Successive substitutions in a nanobody directed at the bacterial toxin RelE

The target was the addiction module toxin RelE from Bacteria, and the binder was a nanobody; residues are numbered sequentially along each chain shown.

Target sequence: MSFKIIPTGHFKDQVRSLMRKYPRIRQDLRELDRILRENPYAGVSLGQHAHKLRLGSADMARGKRGGYRVITYVNDGAGKIRLLTIYAKPRKADISDAEIKYILEKEGML

Starting nanobody: QVQLVESGGSLVQPGGSLRLSCAASGRTSSLSTMGWFRQAPGKEREFVAAIELLPGDTNYADSAKGRFTLSRDNTKNTVYLQMNSLKPDDTAVYYCAASESFGRLRSVSDFDYWGQGTQVTVSS

Backbone model:
């Protein structure tokens, strides 16, 4: 099944913010595209159709422990993957259920 | 809820240059990709170029590489296709297209919104 990958406004805002520190995030987003086209459910399930995916960073040459975390939401019925948010591992330990719910509400998915 | 308006199509001599513009209006904040397709008489609509609006990455059809440059105005929802070294084979109606989808989009089915087209004719 071919899924469309649709970033939320929140995701775009986070990319814009990250680009100031990590300008090569553009290359990293091409890798995100490749990963999700190969497997829409990539990453660790967070329940409620959401997944947390590790994405390497060209700018954070600290290897696998650095990089970004991307939160996705998969709607199988519509054939869509929503990109909810992205954050740098060194700056944020984990995303909460409340943050996920907030983003989904802003996207009109609740 | 997105409208796309192309402009800049014209008659030009082989070897000439032309710049096409596409202005988007309406609910443009939902757009993630904009691009150009073209359709010659009796042929199917074919991919020319697309740009991801954030972070700005571009991709081109083989026939366009090296001759065409896709760019955008950061302050407007407008993309431009600079076409150099034009050949008679480039004669077509050029369509602007836009998608809410992110990624390296190249197929007609990837794009949600379409303009009415602008005619480019390359003839001696």
């Amino acid at each position: 099944m071919s899924f469309k990958i649709i970033p939320t406004g929140h995701f775009k805002d986070q990319v814009r913010s990250l680009m100031r520190k990590y300008p090569r995030i553009r290359q990293d987003l091409r890798e995100l595209d490749r990963i999700l086209r190969e497997n829409p459910y990539a990453g660790v399930s967070l329940g409620q159709h959401a997944h947390k995916l590790r994405l390497g960073s060209a700018d954070m040459a600290r290897g696998k422990r650095g990089g970004y975390r991307v939160i996705t939401y998969v709607n199988d019925g519509a054939g869509k993957i929503r990109l909810l948010t992205i954050y740098a591992k060194p700056r944020k330990a984990d995303i909460s259920d409340a943050e996920i719910k907030y983003i989904l509400e802003k996207e009109g998915m609740l | 809820q997105v409208q796309l308006v192309e402009s800049g199509g014209s008659l030009v001599q082989p070897g000439g240059s032309l710049r096409l513009s596409c202005a988007a209006s309406g609910r443009t904040s939902s757009l993630s990709t904009m691009g150009w397709f073209r359709q010659a008489p009796g042929k199917e609509r074919e991919f020319v170029a697309a740009i991801e609006l954030l972070p700005g990455d571009t991709n081109y059809a083989d026939s366009a590489k090296g001759r065409f440059t896709l760019s955008r105005d950061n302050t407007k929802n407008t993309v431009y296709l600079q076409m150099n070294s034009l050949k008679p084979d480039d004669t077509a109606v050029y369509y602007c297209a836009a998608s809410e989808s992110f990624g390296r989009l190249r197929s007609v089915s990837d794009f949600d919104y379409w303009g009415q087209g602008t005619q480019v004719t390359v003839s001696s």

Both the structures and the binding outcomes described here were computed, the outcomes being judged from the interfaces of predicted structures, and nothing was measured.

The first mutant carried S101->W + R104->W, both in the binder's CDR3. It was predicted to bind worse than the starting nanobody, which remained the best design so far. S101 had only grazed the target's K4, I5 and I6, while the backbone of R104 hydrogen-bonded to target D33. In the mutant, W101 lay against target K12 and V15, W104 met K4 and I5, and the whole binder sat differently. The bulk of two tryptophans may have forced that shift.

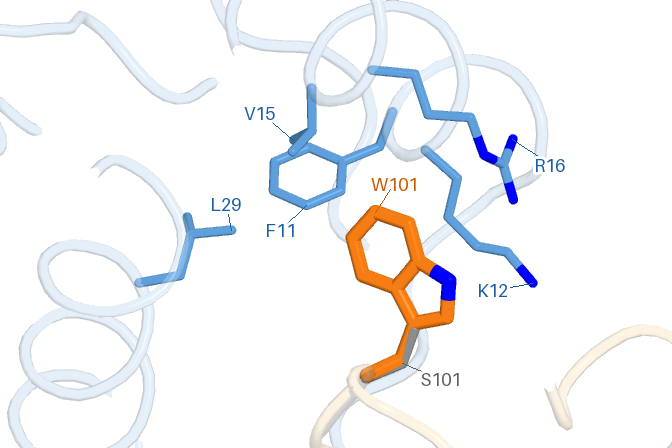
Close-up of S101->W with the old binder laid onto the new pose, the old side chain in gray, the new one in orange and target residues F11, K12, V15, R16 and L29 in blue. The close-ups each come from a single predicted structure, whose polar contacts are dashed; the text follows the consensus of the predictions, so the two can differ.

The second mutant, S101->T + F102->Y, also stayed within CDR3. It underperformed the starting nanobody in silico and was not carried forward. F102 had reached across target I5, P7, L29, D33 and L83; Y102 kept the backbone pairing with I5 but touched only I5 and P7. T101 gained contact with K4, yet the binder's R104, S109 and D112 lost their bonds to the target. The added polarity of tyrosine may have suited this largely apolar patch poorly.

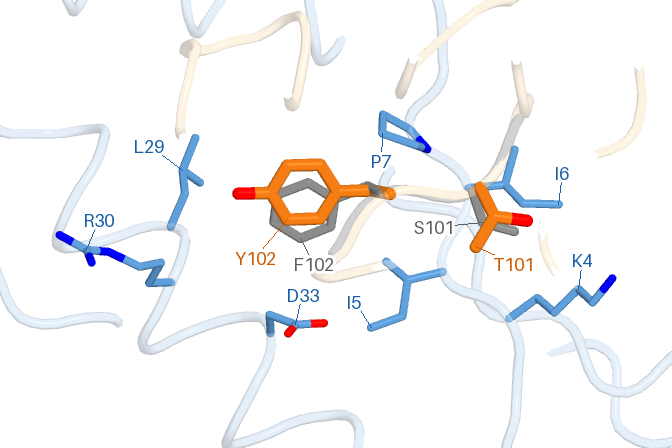
Close-up of S101->T and F102->Y with target residues K4, I5, I6, P7, L29, R30 and D33.

The next mutant combined L54->T in CDR2 with F102->W + R104->K in CDR3. Its predicted binding was about the same as that of the starting nanobody, which was retained. T54 still touched target K12 and V15 and exchanged its packing on R16 for a hydrogen bond. W102 kept the reach of F102 and added L32, but lost the backbone bond to R37, and K104 no longer bonded to D33. Gains from the larger aromatic ring may have offset these losses, though the substitutions were not separated.

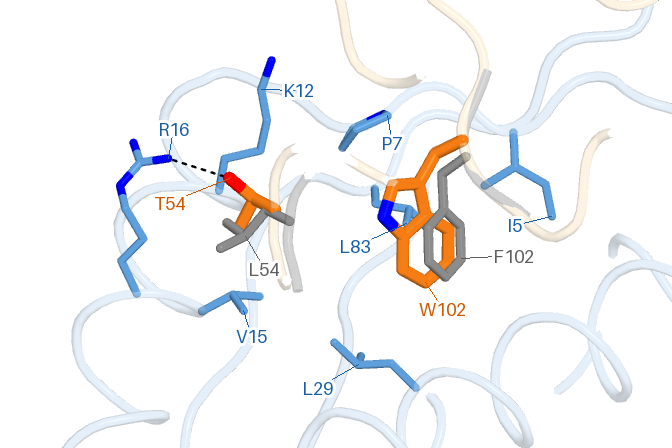
Close-up of L54->T and F102->W with target residues I5, P7, K12, V15, R16, L29 and L83.

R104->N + S109->Y followed, again in CDR3. This mutant performed about as well in silico as the starting nanobody and did not replace it. N104 preserved the backbone hydrogen bond to target D33, whereas Y109 lost the one that S109 had made to K4. A bond made by the backbone need not depend on the side chain's charge, which may be why asparagine could stand in for arginine in that contact.

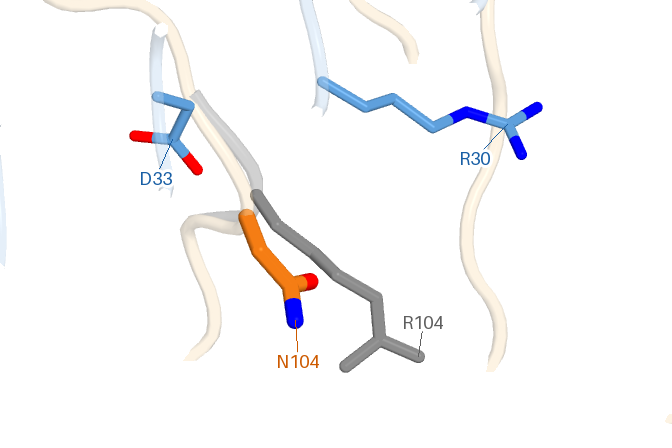
Close-up of R104->N with target residues R30 and D33.

The mutant S101->A + S109->D outperformed the starting nanobody in silico and became the best design so far. A101 settled against target K4, where S101 had made only slight contact. D109 kept the backbone hydrogen bond to the same lysine. Removing the serine's polar hydroxyl may have helped residue 101 lie against K4, but the pair was tried together, so neither substitution can take the credit.

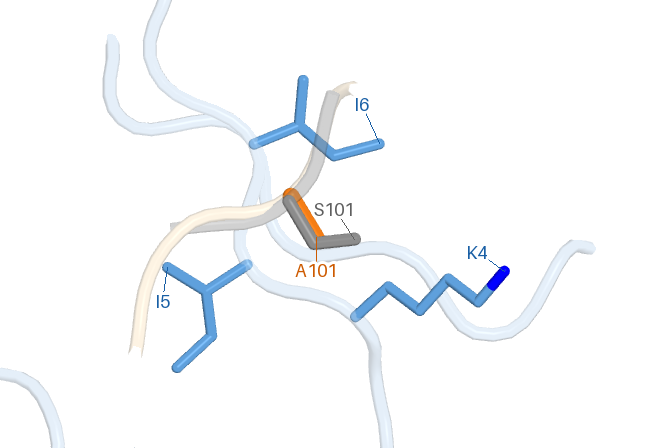
Close-up of S101->A with target residues K4, I5 and I6.

S32->K in CDR1, D57->E in CDR2 and E100->L in CDR3 were then introduced together. The mutant was predicted to bind far worse and was dropped. S32 had rested against target P7 and hydrogen-bonded to K12, and D57 had formed a salt bridge with R30. In a changed pose, K32 merely brushed H10, D13 and Q14, E57 had no steady partner, and L100 moved to Q14 and R16. Placing a positive lysine where the binder had faced K12 may have contributed through charge repulsion.

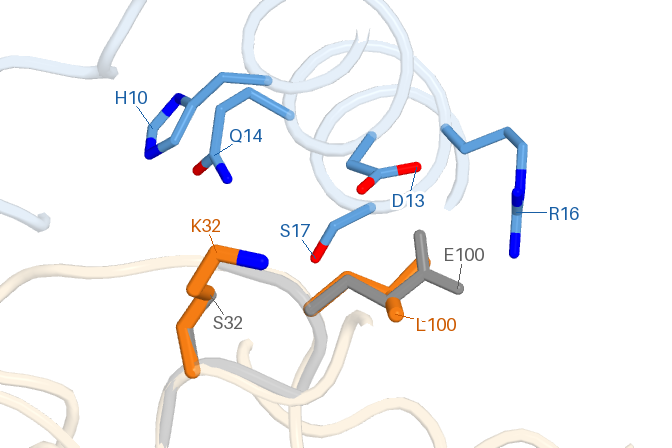
Close-up of S32->K and E100->L with the old binder laid onto the new pose, and target residues H10, D13, Q14, R16 and S17.

The next mutant, A101->S + V108->L, returned position 101 to serine. It was predicted to bind worse than the best design so far, which was kept. S101 again only skimmed target K4, I5 and I6, while position 108 had no steady target contact before or after. The binder's P55 gained contact with M19, without an overall benefit. The result agrees with a preference for a small apolar residue at 101, although V108->L may also have played a part.

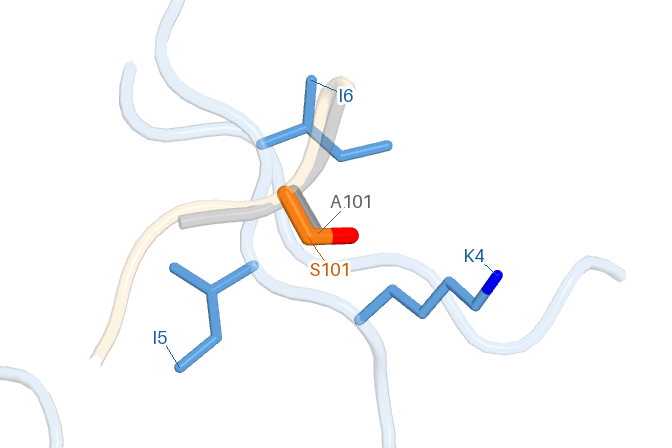
Close-up of A101->S with target residues K4, I5 and I6.

One substitution in each loop made up the next mutant: S32->A, L54->Q and D109->P. It fared far worse in silico and was rejected. Before the change, S32 met target P7 and K12, L54 lay on K12 and V15, and D109 held K4 through its backbone. The prediction gave no dependable placement of the mutant, so its new contacts cannot be read. Alanine lacks the hydroxyl that serine offers for hydrogen bonding, which may be part of the reason.

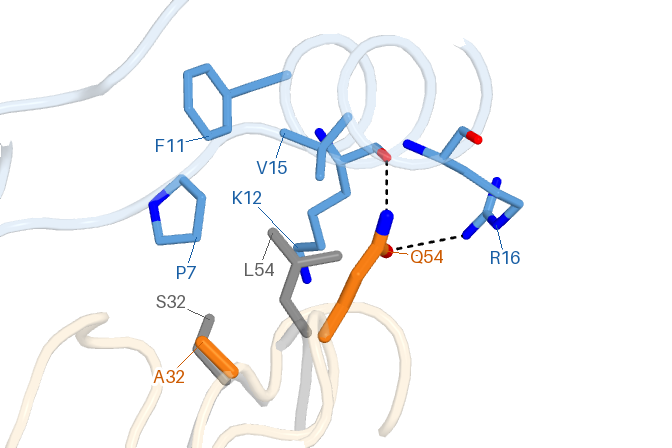
Close-up of S32->A and L54->Q with target residues P7, F11, K12, V15 and R16.

S30->R in CDR1 was joined with A101->D + D110->Y in CDR3. This mutant too was predicted to bind far worse, leaving the best design so far unchanged. S30 had lightly touched target K12, A101 had lain against K4, and D110 had been near K4. No reliable pose emerged for the mutant. An arginine beside K12 would bring like charges together, a possible contribution, but the contacts cannot apportion the loss.

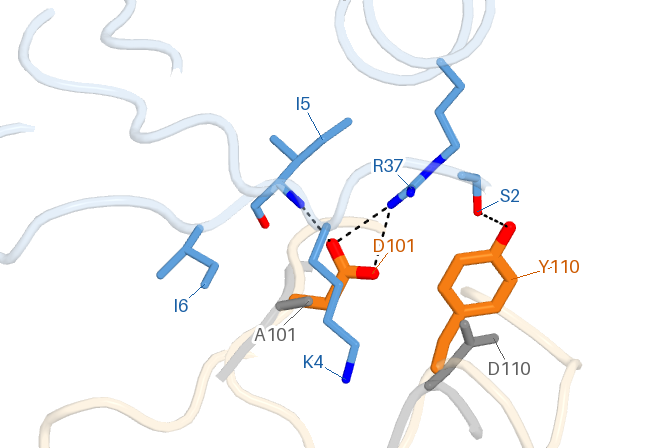
Close-up of A101->D and D110->Y with target residues S2, K4, I5, I6 and R37.

P55->V in CDR2 was combined with D109->S + F111->Y in CDR3. The mutant was predicted to bind better and became the best design so far. V55 still lay against target R26 but lost the backbone hydrogen bond P55 had made there. S109 kept its backbone bond to K4, and position 111 had no steady target contact in either form. F102 also lost its backbone bond to R37. These contacts do not explain the improvement.

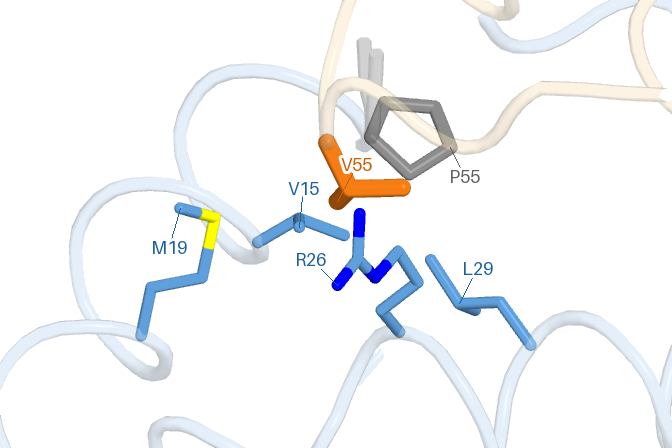
Close-up of P55->V with target residues V15, M19, R26 and L29.

The mutant S32->F + V55->Y + G103->H followed. It underperformed by a wide margin in silico and was not kept. Y55 spread over target V15, M19, R26 and L29, and H103 gained a hydrogen bond to D33, so contact had increased at both places. F32, however, touched P7 and K12 without the hydrogen bond that S32 had made to K12, as expected of a side chain with no polar group. That loss alone does not account for so large a drop.

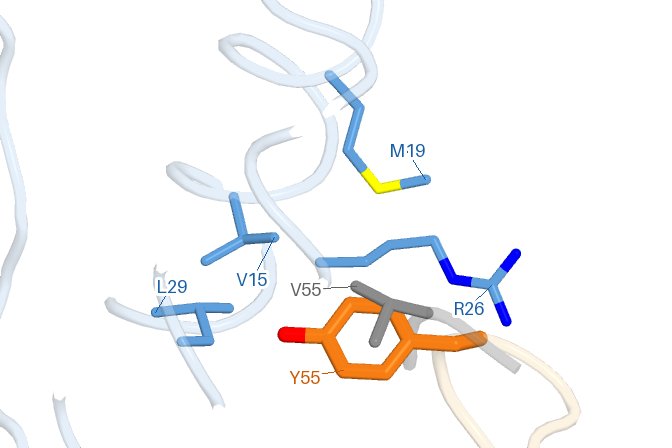
Close-up of V55->Y with target residues V15, M19, R26 and L29.

V55->G + F102->M + R104->I gave a mutant whose predicted binding was about the same as before, and it was not carried forward. G55 scarcely met target M19 and R26, and I104 lost the backbone bonds R104 had made to D33 and R37. M102 kept the backbone pairing with I5 and much of the packing, and gained a backbone bond to R37. Methionine, apolar like phenylalanine, may have been tolerated there for that reason.

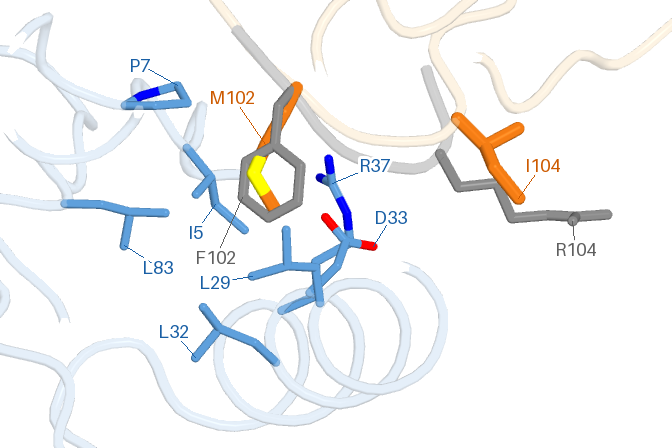
Close-up of F102->M and R104->I with target residues I5, P7, L29, L32, D33, R37 and L83.

The next mutant was V55->I + F102->M + S109->D. It outperformed its predecessor in silico and became the best design so far. I55 lay against target R26 and L29 and formed a backbone hydrogen bond to R26. M102 covered only I5 and P7 but bonded through its backbone to I5 and R37, and D109 kept its bond to K4. The larger apolar side chain at 55 may have helped through its contact with L29, though the three changes were not isolated.

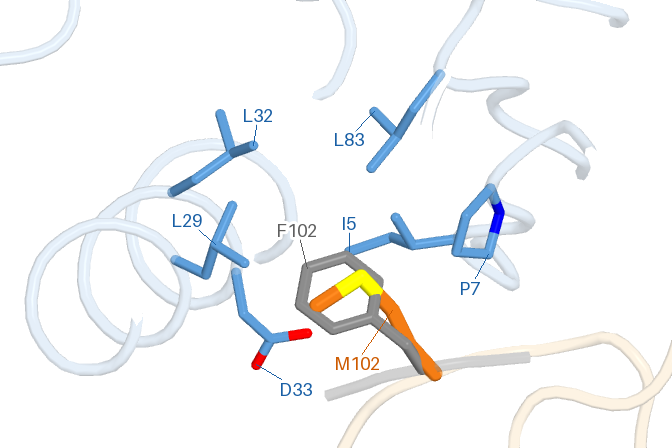
Close-up of F102->M with target residues I5, P7, L29, L32, D33 and L83.

S30->F, D57->N and G103->A were introduced next, one in each loop. The mutant was predicted to bind far worse and was discarded. D57 had made a salt bridge with target R30; N57 touched and hydrogen-bonded to R30, but being neutral it could not restore the charge pairing. F30 added nothing over S30, and A103 gained contact with D33. Elsewhere, M102 lost its bond to R37 and D112 its salt bridge with K4. The loss of charge at 57 is a plausible contributor.

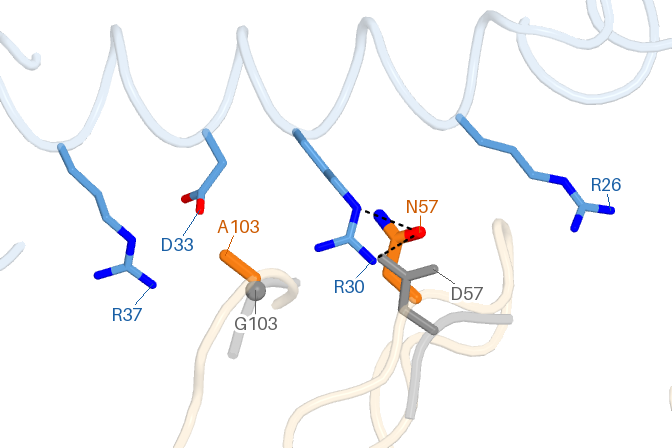
Close-up of D57->N and G103->A with target residues R26, R30, D33 and R37.

The mutant S32->W + A101->P + G103->S was likewise predicted to bind far worse, and the best design so far stood. W32 touched target P7 and K12 but lacked the hydrogen bond S32 had made to K12. P101 lay on K4 and I6, S103 only approached R37, and D109 lost its backbone bond to K4. S30 gained one to K12. The bulk of tryptophan in place of a small serine may have disturbed this edge of the interface.

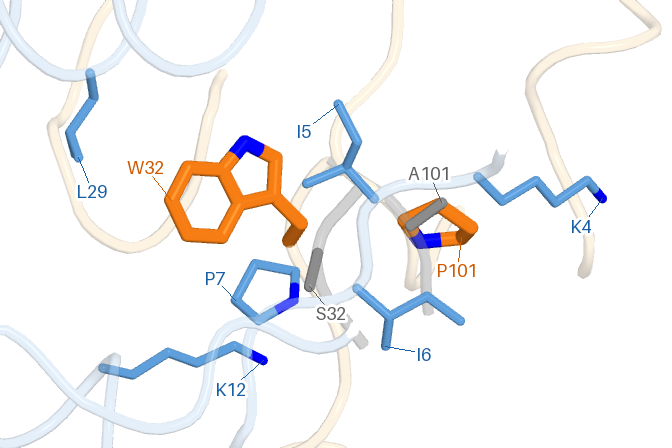
Close-up of S32->W and A101->P with target residues K4, I5, I6, P7, K12 and L29.

S32->D + I55->L + M102->F came next. This mutant was predicted to bind worse and was not adopted. D32 still met target P7 but lost the hydrogen bond to K12, despite its opposite charge. L55 reproduced the contacts of I55, and F102 added L29 and D33 to those of M102. Greater packing by the aromatic ring thus brought no overall gain; the missing bond at K12 may have weighed against it.

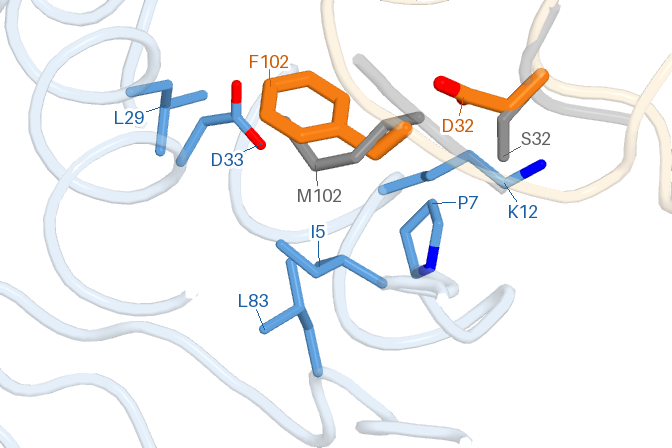
Close-up of S32->D and M102->F with target residues I5, P7, K12, L29, D33 and L83.

S30->W + L31->Y placed two large aromatics side by side in CDR1. The mutant underperformed the best design so far in silico and was set aside. Y31 kept the backbone hydrogen bond to target K12, but W30 found no steady contact. In CDR2, I55 exchanged its packing on R26 for R30, while L54 gained L29 and E100 in CDR3 gained I6. The added bulk may have shifted these neighbours unfavourably, though the contacts give no clear cause.

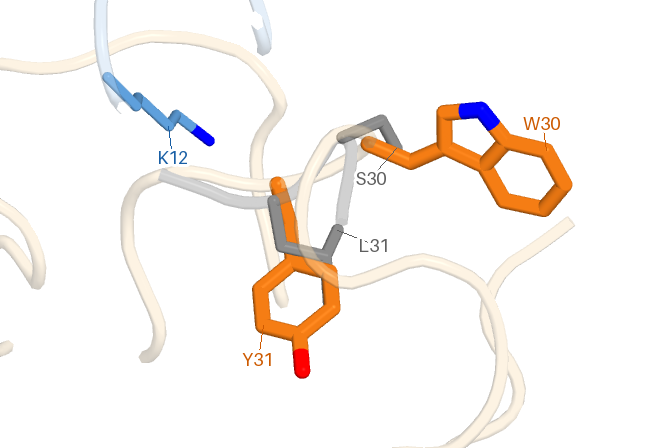
Close-up of S30->W and L31->Y with target residue K12.

The mutant S32->R + I55->F was predicted to bind far worse, and the best design so far was retained. S32 had met target P7 and K12, and I55 had held R26 and L29. No trustworthy pose was obtained, so the replacements' contacts are unknown. Arginine at 32 would place a positive charge near K12, which may have been unfavourable; the effect of phenylalanine at 55 cannot be separated from it.

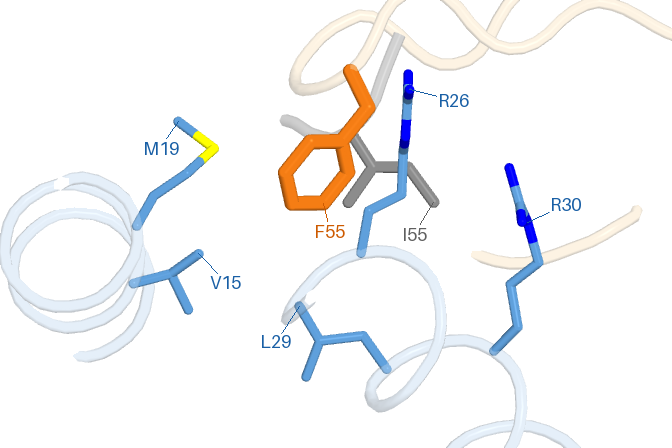
Close-up of I55->F with target residues V15, M19, R26, L29 and R30.

The best design overall was therefore the mutant that introduced V55->I + F102->M + S109->D. Relative to the starting nanobody it carried P55->I, S101->A, F102->M, S109->D and F111->Y, and it was predicted to bind far better, with a confidently modelled interface.

Final nanobody: QVQLVESGGSLVQPGGSLRLSCAASGRTSSLSTMGWFRQAPGKEREFVAAIELLIGDTNYADSAKGRFTLSRDNTKNTVYLQMNSLKPDDTAVYYCAASEAMGRLRSVDDYDYWGQGTQVTVSS

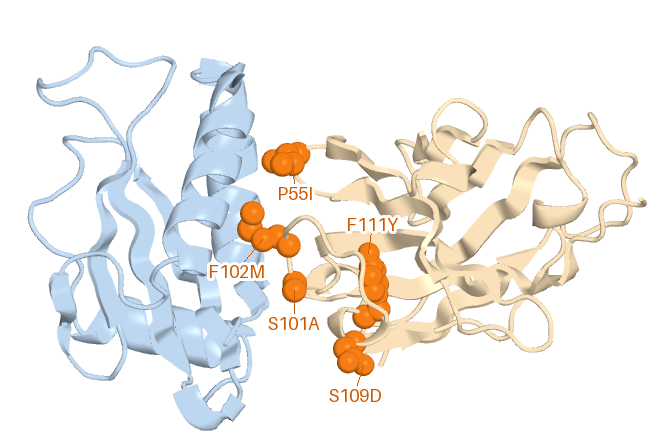
The whole final complex, with the target in pale blue, the binder in pale orange and the side chains that differ from the start as orange spheres.

For this face of RelE, the predictions favor a binder that meets the target's positive residues with matching polar or acidic groups and covers its apolar patches with side chains of moderate size. At binder position 32, serine touched P7 and hydrogen-bonded to K12; every mutant that replaced it, whether with a basic, acidic, aromatic or small apolar residue, fared worse, always alongside other changes. D57 is best kept for its salt bridge with R30, since both glutamate and asparagine appeared only in far weaker mutants. D112 offers a similar pairing with K4, though it was never substituted.

At 101 the predictions favor alanine, small and apolar against K4, over the larger or more polar residues tried. At 55, isoleucine against R26 and L29 belonged to the best design; leucine made the same contacts in a weaker mutant, and the aromatics accompanied large losses. Position 102 needs an apolar side chain over I5 and P7 and a backbone pairing with I5: methionine served in the best design, phenylalanine and tryptophan were workable, and tyrosine appeared only in a weaker mutant. L54 adds apolar cover over K12, V15 and R16. At 109 the backbone bond to K4 matters more clearly than the side chain, as serine and aspartate both featured in improved designs. What to avoid, with the caution due to combined substitutions, is added positive charge near K12, bulky aromatics in CDR1, and loss of the acidic partner to R30.